The starting design is an 81-residue minibinder that rests its second and third helices against the target, a response regulator receiver domain-containing protein.

Starting design: MSDQEELRRKAKEIYKEFAELYEELEESEDDDEKNRYLKEKTRSLIELIKKILTDKDGRLHYQDLRFLERQAKRIKEEMAQ

Target: MTTETKINEKRKHRCVIVDDDPLLVELLEAYINDTPELTLVGSFNNASEAIQILSHEQKIDFLFLDIKMNGISGIEAAIKLRDTVKYLIFITAYSQYAMDAHQVNADQYLLKPVSYSKFISCLNGLLEKNNRQQRLS

Co-folded model of the target and the binder:
Amino acid sequence: MTTETKINEKRKHRCVIVDDDPLLVELLEAYINDTPELTLVGSFNNASEAIQILSHEQKIDFLFLDIKMNGISGIEAAIKLRDTVKYLIFITAYSQYAMDAHQVNADQYLLKPVSYSKFISCLNGLLEKNNRQQRLS
Amino acid sequence: MSDQEELRRKAKEIYKEFAELYEELEESEDDDEKNRYLKEKTRSLIELIKKILTDKDGRLHYQDLRFLERQAKRIKEEMAQ
């Protein structure tokens, strides 16, 4: 075992999906499973369940969160989860929720439908930005 | 045939398949929850295929086509029940 191998295994980014549309959950699960830098650690179609489980002891690198859900909204869930999530990514059908997402300091927005190209471009952009900030600190 | 030409051909075939499924669901006299769900799911998948096919910056990716092929199979199975 080399040091680089150990570092790569520790650097898989932990992803969670919260969206009450089963199709979108399946789509993002497939994209994450096909992306070697990522590991899926939870998927929820219920924001209340996600809040209860994720607030416990989980550290999350990427949270993909639907804004419009039955029950608790994605904005409300983001408020409760913001401090446990490194990158908060909203998924929305329209851009009209940008001001709401701004209040919770979301890192990115994905407009539905989400292609693999858009998904991977979003992740690469956030990871590149983080590397720059770490060098400056 | 290049990999991108083959992926594009497959995406267009899948698009035709979903368009036919959507038309069948639209013509159904059933307005139950299952039929409405399948219609909405099929419409969403059609929008995904359109985005994939028209994305100026995007290459076609096998990940999208594999996902779409699985969904077409599931919709046909549910319609047959």
């Amino acid at each position: 075992m080399t040091t680089e191998t150990k570092i790569n295994e520790k650097r898989k980014h932990r992803c969670v999906i919260v969206d009450d549309d089963p199709l979108l959950v399946e789509l993002l699960e497939a994209y994450i499973n096909d992306t070697p830098e990522l590991t899926l650690v939870g998927s929820f179609n219920n924001a209340s369940e996600a809040i209860q489980i994720l607030s416990h002891e989980q550290k999350i690198d990427f949270l993909f969160l639907d804004i419009k859900m039955n029950g608790i909204s994605g904005i409300e869930a983001a408020i409760k989860l913001r401090d446990t999530v490194k990158y908060l990514i909203f998924i929305t059908a329209y851009s009209q929720y940008a001001m709401d997402a701004h209040q919770v300091n979301a890192d990115q927005y994905l407009l539905k439908p989400v292609s693999y190209s858009k998904f991977i471009s979003c992740l690469n952009g956030l990871l590149e930005k983080n590397n720059r900030q770490q060098r400056l600190s | 045939m290049s990999d991108q030409e083959e992926l594009r051909r497959k995406a267009k075939e899948i698009y035709k398949e979903f368009a036919e499924l959507y038309e069948e669901l639209e013509e159904s006299e059933d307005d139950d929850e299952k039929n409405r769900y399948l219609k909405e799911k099929t419409r969403s998948l059609i929008e995904l295929i359109k985005k994939i096919l028209t994305d100026k910056d995007g290459r076609l990716h096998y990940q999208d086509l594999r996902f779409l092929e699985r969904q077409a199979k599931r919709i046909k199975e549910e319609m047959a029940q």

All structures and outcomes here come from computation, not from experiment.

On binder helix 2, K41 and L45 lie against target L23, while L48 and K51 meet target P113. On binder helix 3, F67 covers target L23, E26 and L27, and D64 hydrogen-bonds to target Y31 and the backbone of target Y116. The binder's R66 pairs with target D34, and its Q71 and R74 engage target E26. Below, residues belong to the binder unless marked as the target's, and each trial alters the working design, the best so far.

## Trial 1: Q63N

Does Q63N push predicted affinity up or down?

Down. On helix 3, Q63 touches target D34 and Y116, but the shorter asparagine reaches only the tyrosine. The binder shifts, gaining contacts through Y37 but losing others, including the D64 hydrogen bond to target Y31. Glutamine's length may help seat the helix, and it stays.

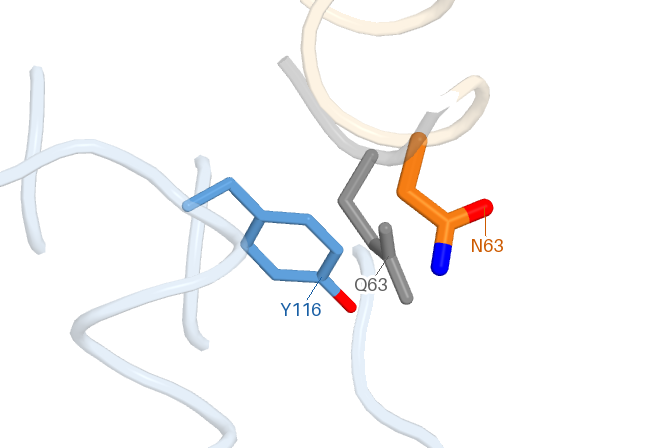
Q63N by target Y116, with the old binder laid onto the new pose, the old side chain gray, the new orange and target residues blue. Each close-up shows one of several predicted models, with close polar atoms joined by dashes; a bond that most other predictions lack is treated as absent in the text.

## Trial 2: Y37H

Does the Y37H variant lose or gain affinity relative to the working design?

It gains predicted affinity. Y37, on helix 2, only grazes target P22, and histidine makes no lasting contact, so the contacts do not explain the gain. Y37H is carried forward.

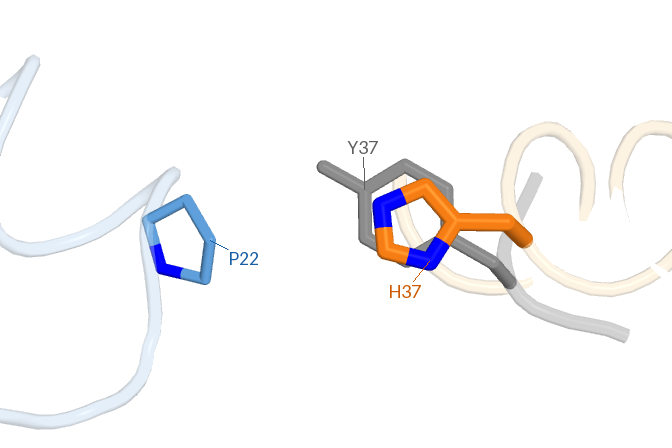
Y37H beside target P22.

## Trial 3: R59T+Q63F+R66H+Q71E

Does binding survive R59T+Q63F+R66H+Q71E intact?

No, predicted binding weakens greatly, and the binder cannot be placed reliably. Loop residue R59 hardly reached the target, but Q63, R66 and Q71 all engaged it. Removing a positive partner for target D34 and adding an acid near target E26 may both hurt, though neither is tested alone.

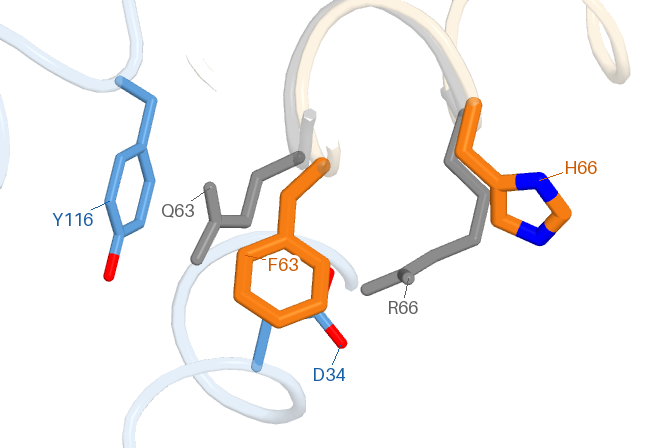
Q63F and R66H by target D34 and Y116, with the variant laid onto the earlier pose.

## Trial 4: L45P+L48F+D64Q+F67I

Does L45P+L48F+D64Q+F67I make the design bind better?

No, it is predicted to bind far worse. In a shifted pose, position 45 loses target L23, F48 lies along target P113 to S115, Q64 trades the backbone of target Y116 for that of target V114, and I67 gains target L24 but loses target E26 and A30. Proline may distort helix 2, but the blame cannot be divided.

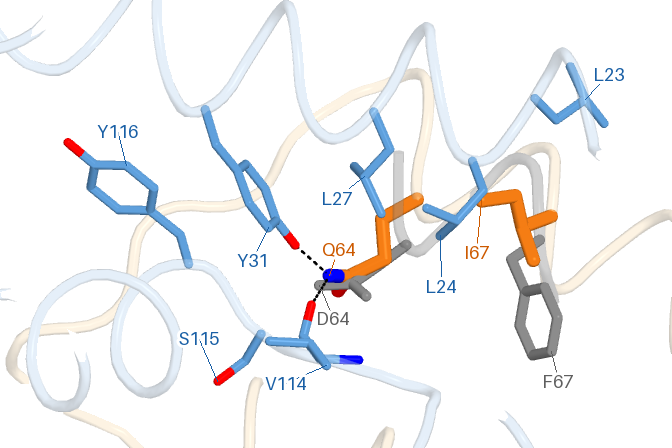
D64Q and F67I with target L23, L24, L27, Y31, V114, S115 and Y116, the old binder laid onto the new pose.

## Trial 5: Q71R

Could Q71R give the binder a tighter hold?

No, the modelled hold is far looser. Q71 on helix 3 hydrogen-bonds to target E26, whereas the variant finds no dependable pose. Arginine's charge should suit glutamate, so perhaps its length fits poorly as the binder currently sits.

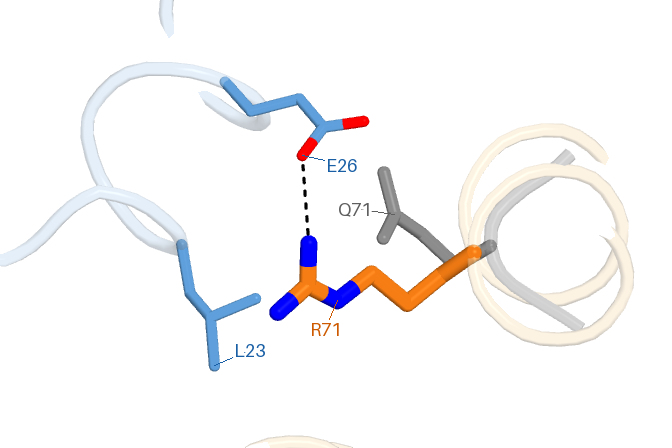
Q71R near target L23 and E26.

## Trial 6: L45Y+E47K+R66E+F67L

Which way does L45Y+E47K+R66E+F67L move predicted affinity?

Sharply down, leaving the pose uncertain. On helix 2, L45 touched target L23 and E47 skimmed target P113. On helix 3, R66E may turn attraction to target D34 into repulsion, and F67L shrinks a central packing residue. Any of the four could contribute.

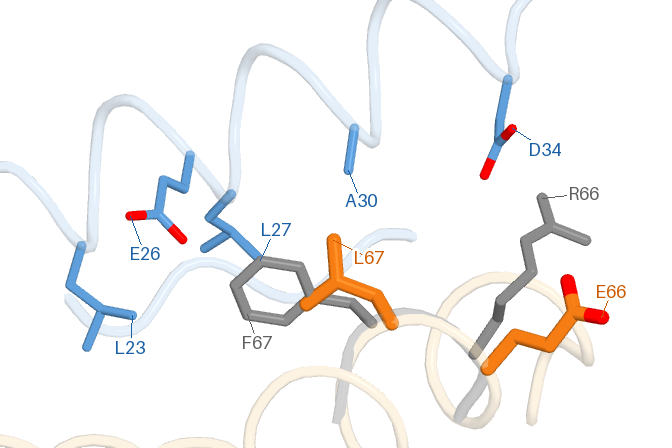
F67L and R66E with target L23, E26, L27, A30 and D34, the variant laid onto the earlier pose.

## Trial 7: S44M

Is affinity lost or gained with S44M?

Gained, the prediction says. The small S44 on helix 2 scarcely reaches target L23, while methionine settles against target L23 and L27, plausibly burying these greasy side chains. The binder shifts, so that K41 and L45 leave target L23, and H37 and K41 form a hydrogen bond and a salt bridge, respectively, with target E26. S44M joins the working design.

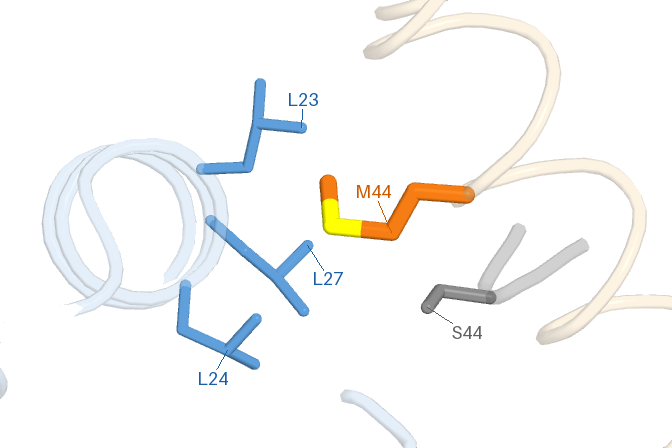
S44M with target L23, L24 and L27.

## Trial 8: D64F

Does binding come through D64F intact?

No, computed binding weakens severely, with no trustworthy pose. D64 on helix 3 now hydrogen-bonds to the backbone of target Y116 and S117, and to that serine's side chain. Phenylalanine cannot make these bonds and probably crowds the site.

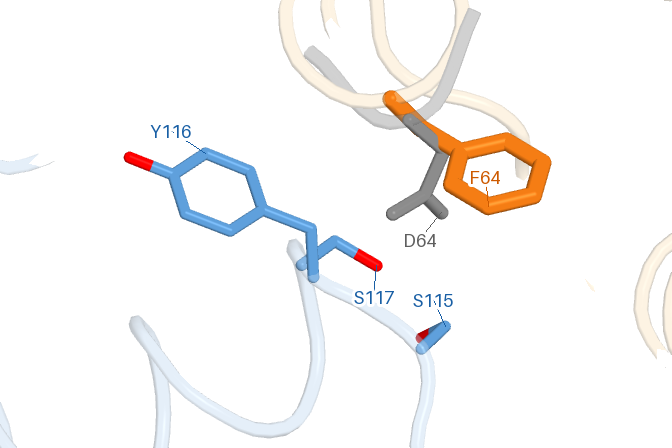
D64F by target S115, Y116 and S117, with the variant laid onto the earlier pose.

## Trial 9: K73A

Does K73A improve binding?

No, predicted binding stays about the same. Neither lysine nor alanine keeps contact with the target from this helix 3 position, which probably explains the indifference. K73 remains.

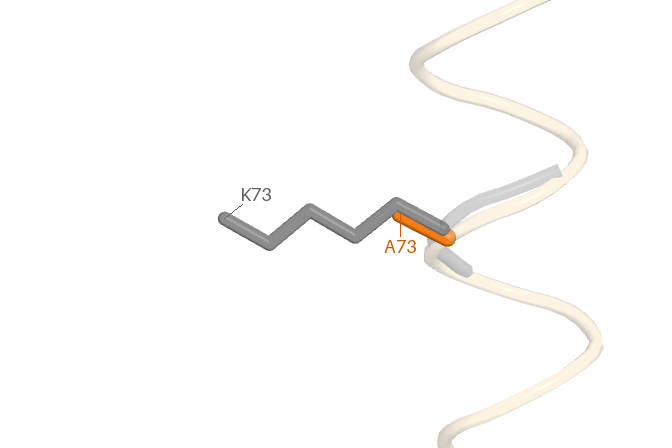
K73A, with no target residue close enough to draw.

## Trial 10: M44K

Could M44K tighten the binder's hold?

No, the predicted hold is much looser. Lysine still touches target L23 but loses methionine's contact with target L27. Together with the serine result, this suggests that position 44 needs both reach and a nonpolar tip.

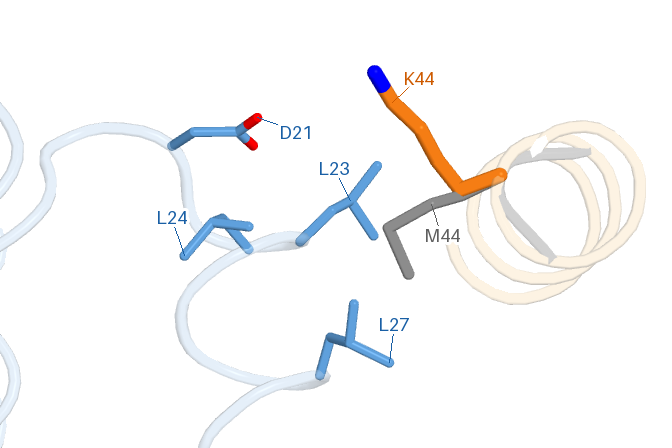
M44K with target D21, L23, L24 and L27.

## Trial 11: L48Q

Would you expect L48Q to raise or lower affinity?

It lowers predicted affinity greatly. L48 on helix 2 now rests against target S115, and with glutamine the binder has no reliable placement. A polar amide may be costly to bury against this target loop.

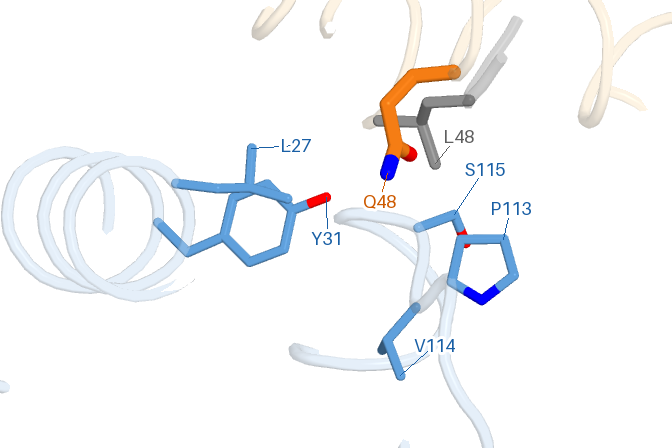
L48Q among target L27, Y31, P113, V114 and S115.

## Trial 12: Q63F

Does Q63F alone lose or gain affinity?

It loses a great deal of predicted affinity. Glutamine and phenylalanine both lie against target Y116 and S117, so the contacts leave the loss unexplained. Since asparagine also fared worse, glutamine's combination of length and polarity may matter.

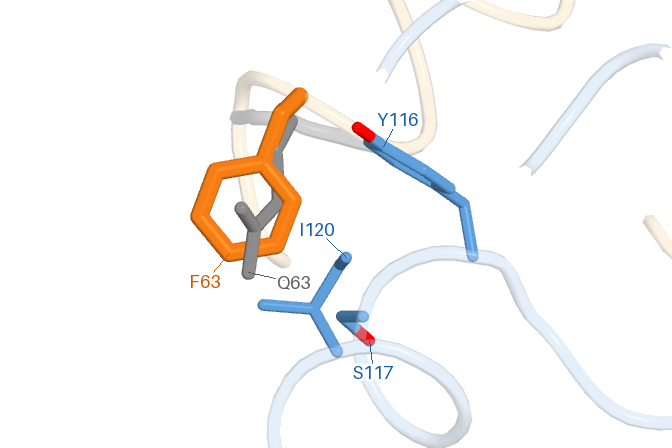
Q63F beside target Y116, S117 and I120.

## Trial 13: F67H

Is binding preserved after F67H?

No, modelled binding weakens. F67 now spans target L27, A30, Y31, D34 and Y116. Histidine adds a hydrogen bond to target D34 but lets go of target L27 and A30. The new bond apparently cannot repay the lost nonpolar packing.

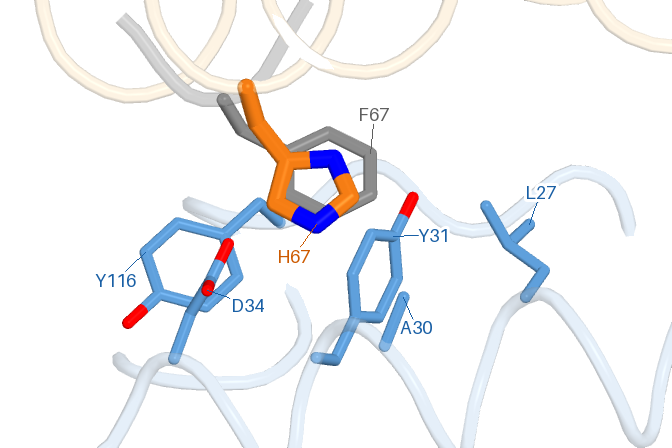
F67H with target L27, A30, Y31, D34 and Y116.

## Trial 14: K41F

Does K41F make for better binding?

No, predicted binding is far worse. Phenylalanine spreads from helix 2 over target L23, E26 and L27, but gives up lysine's salt bridge to target E26. R74 picks up a bridge to that glutamate without rescuing the design, which suggests that the charge matters at position 41 itself.

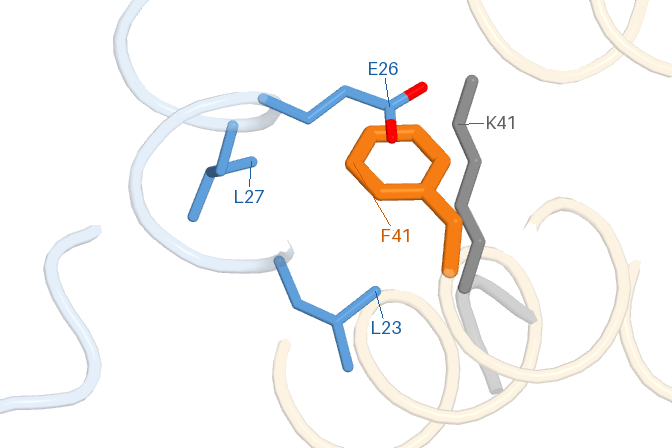
K41F against target L23, E26 and L27.

## Trial 15: R74Q

Could R74Q give a firmer hold on the target?

No, the computed hold is looser. R74 on helix 3 has no stable contact, and glutamine only brushes target E26. The cost may be indirect: the binder shifts, K41 and L45 return to target L23, and H37 and K41 lose their bonds to target E26.

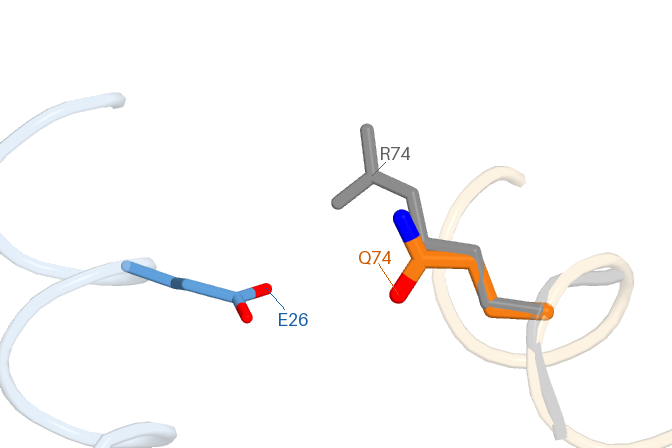
R74Q near target E26, with the old binder laid onto the new pose.

## Trial 16: D32S+K51Y+R66N+Q71R

Does D32S+K51Y+R66N+Q71R send predicted affinity up or down?

Up. Positions 32, in a loop, and 66 have no lasting target contact before or after, and Y51 meets target P113 as lysine did. Where Q71 merely grazed target A30, arginine lies against it and forms a salt bridge with target D34.

That bridge may help, but its share is not isolated. Q71R fared badly in trial 5, so its effect seems to depend on the shifted pose or the accompanying substitutions. All four are carried forward.

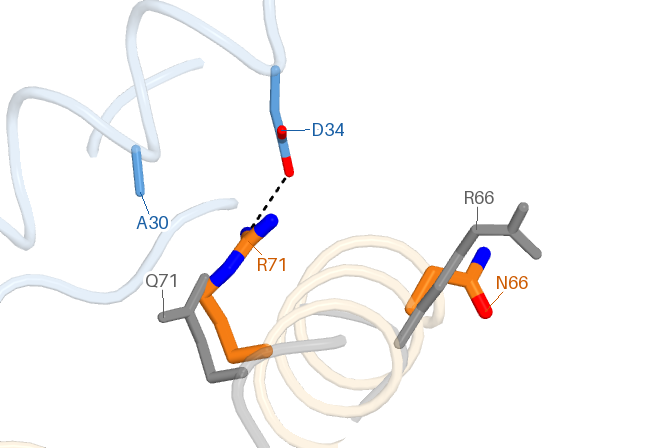
Q71R and R66N with target A30 and D34.

## Trial 17: L48M

Does L48M bring a gain or a loss in affinity?

Neither, by prediction. Leucine now only skims the target, while methionine lies along target P113, V114 and S115. Either nonpolar side chain seems adequate, and L48 stays.

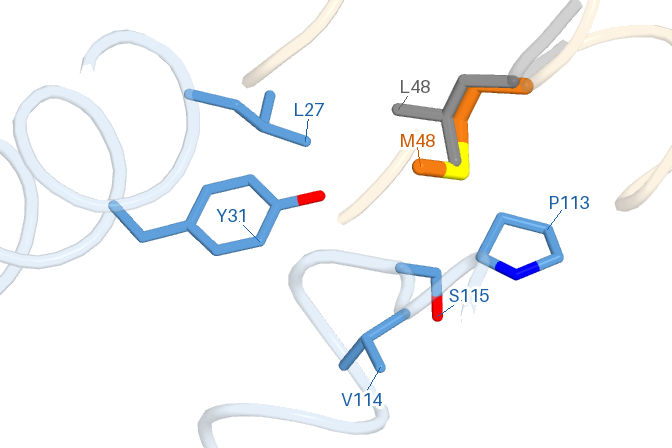
L48M among target L27, Y31, P113, V114 and S115.

## Trial 18: E40D

Does binding survive E40D intact?

Yes, predicted binding is about unchanged. Both acids touch target L23 from helix 2, so the extra length appears unimportant. The working design keeps E40.

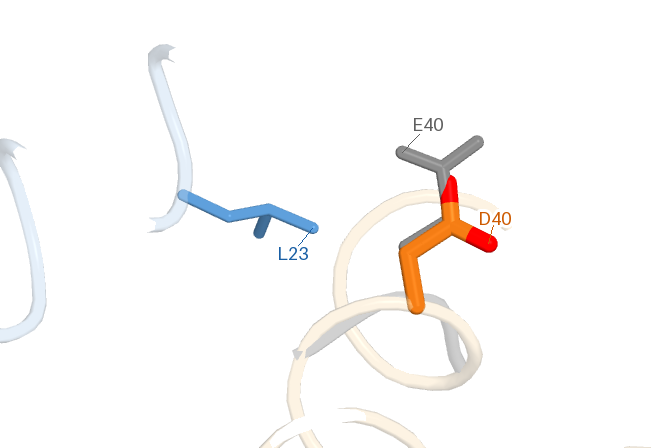
E40D beside target L23.

## Trial 19: E6K+E40A+R70K+M79I

Does E6K+E40A+R70K+M79I help the design bind?

No, modelled binding stays similar. Positions 6 on helix 1 and 79 on helix 3 make no persistent contact, and A40 keeps only a light touch on target L23. K70 preserves arginine's salt bridge from helix 3 to target D34, suggesting that either positive residue serves. None is adopted.

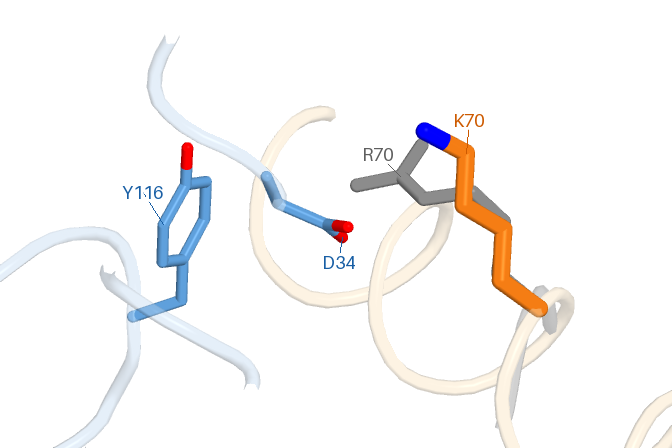
R70K with target D34 and Y116.

## What this target wants

The best design comes from trial 16 and carries D32S+Y37H+S44M+K51Y+R66N+Q71R. It is predicted to bind far better than the start, with a confidently modelled interface.

Final design: MSDQEELRRKAKEIYKEFAELYEELEESEDDSEKNRHLKEKTRMLIELIKYILTDKDGRLHYQDLNFLERRAKRIKEEMAQ

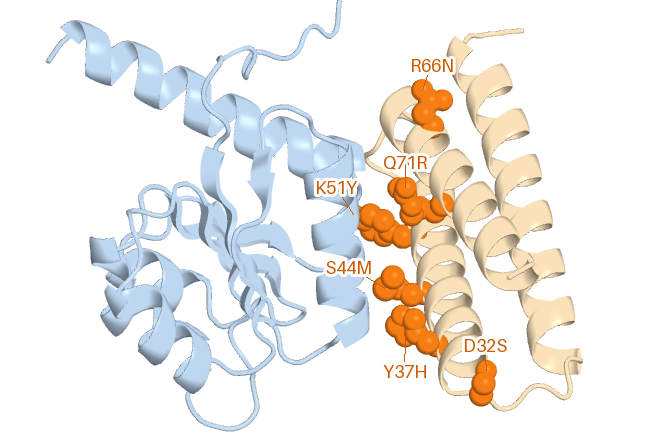
The final complex, with the target pale blue, the binder pale orange and side chains that differ from the start as orange spheres.

The predictions favor a nonpolar center, with a long, uncharged M44 over target L23 and L27, and an aromatic F67 across target L27, A30, Y31 and Y116. Along the target loop, they favor leucine or methionine at 48, with Y51 resting on target P113. Next to it, the small acid D64 accepts hydrogen bonds from target Y116 and S117, and glutamine is the best residue tried at 63.

Around this center, the favored design answers the target's acids with positive or hydrogen-bonding side chains: H37 and K41 for target E26, and R70 and R71 for target D34. Lysine also appears acceptable at 70.

The predictions argue against lysine at 44, polar replacements at 48 or 67, and phenylalanine at 41, 63 or 64. They also favor keeping R74 despite its lack of a lasting contact, and judging each substitution in the design at hand, since a shift in pose can give a position different partners.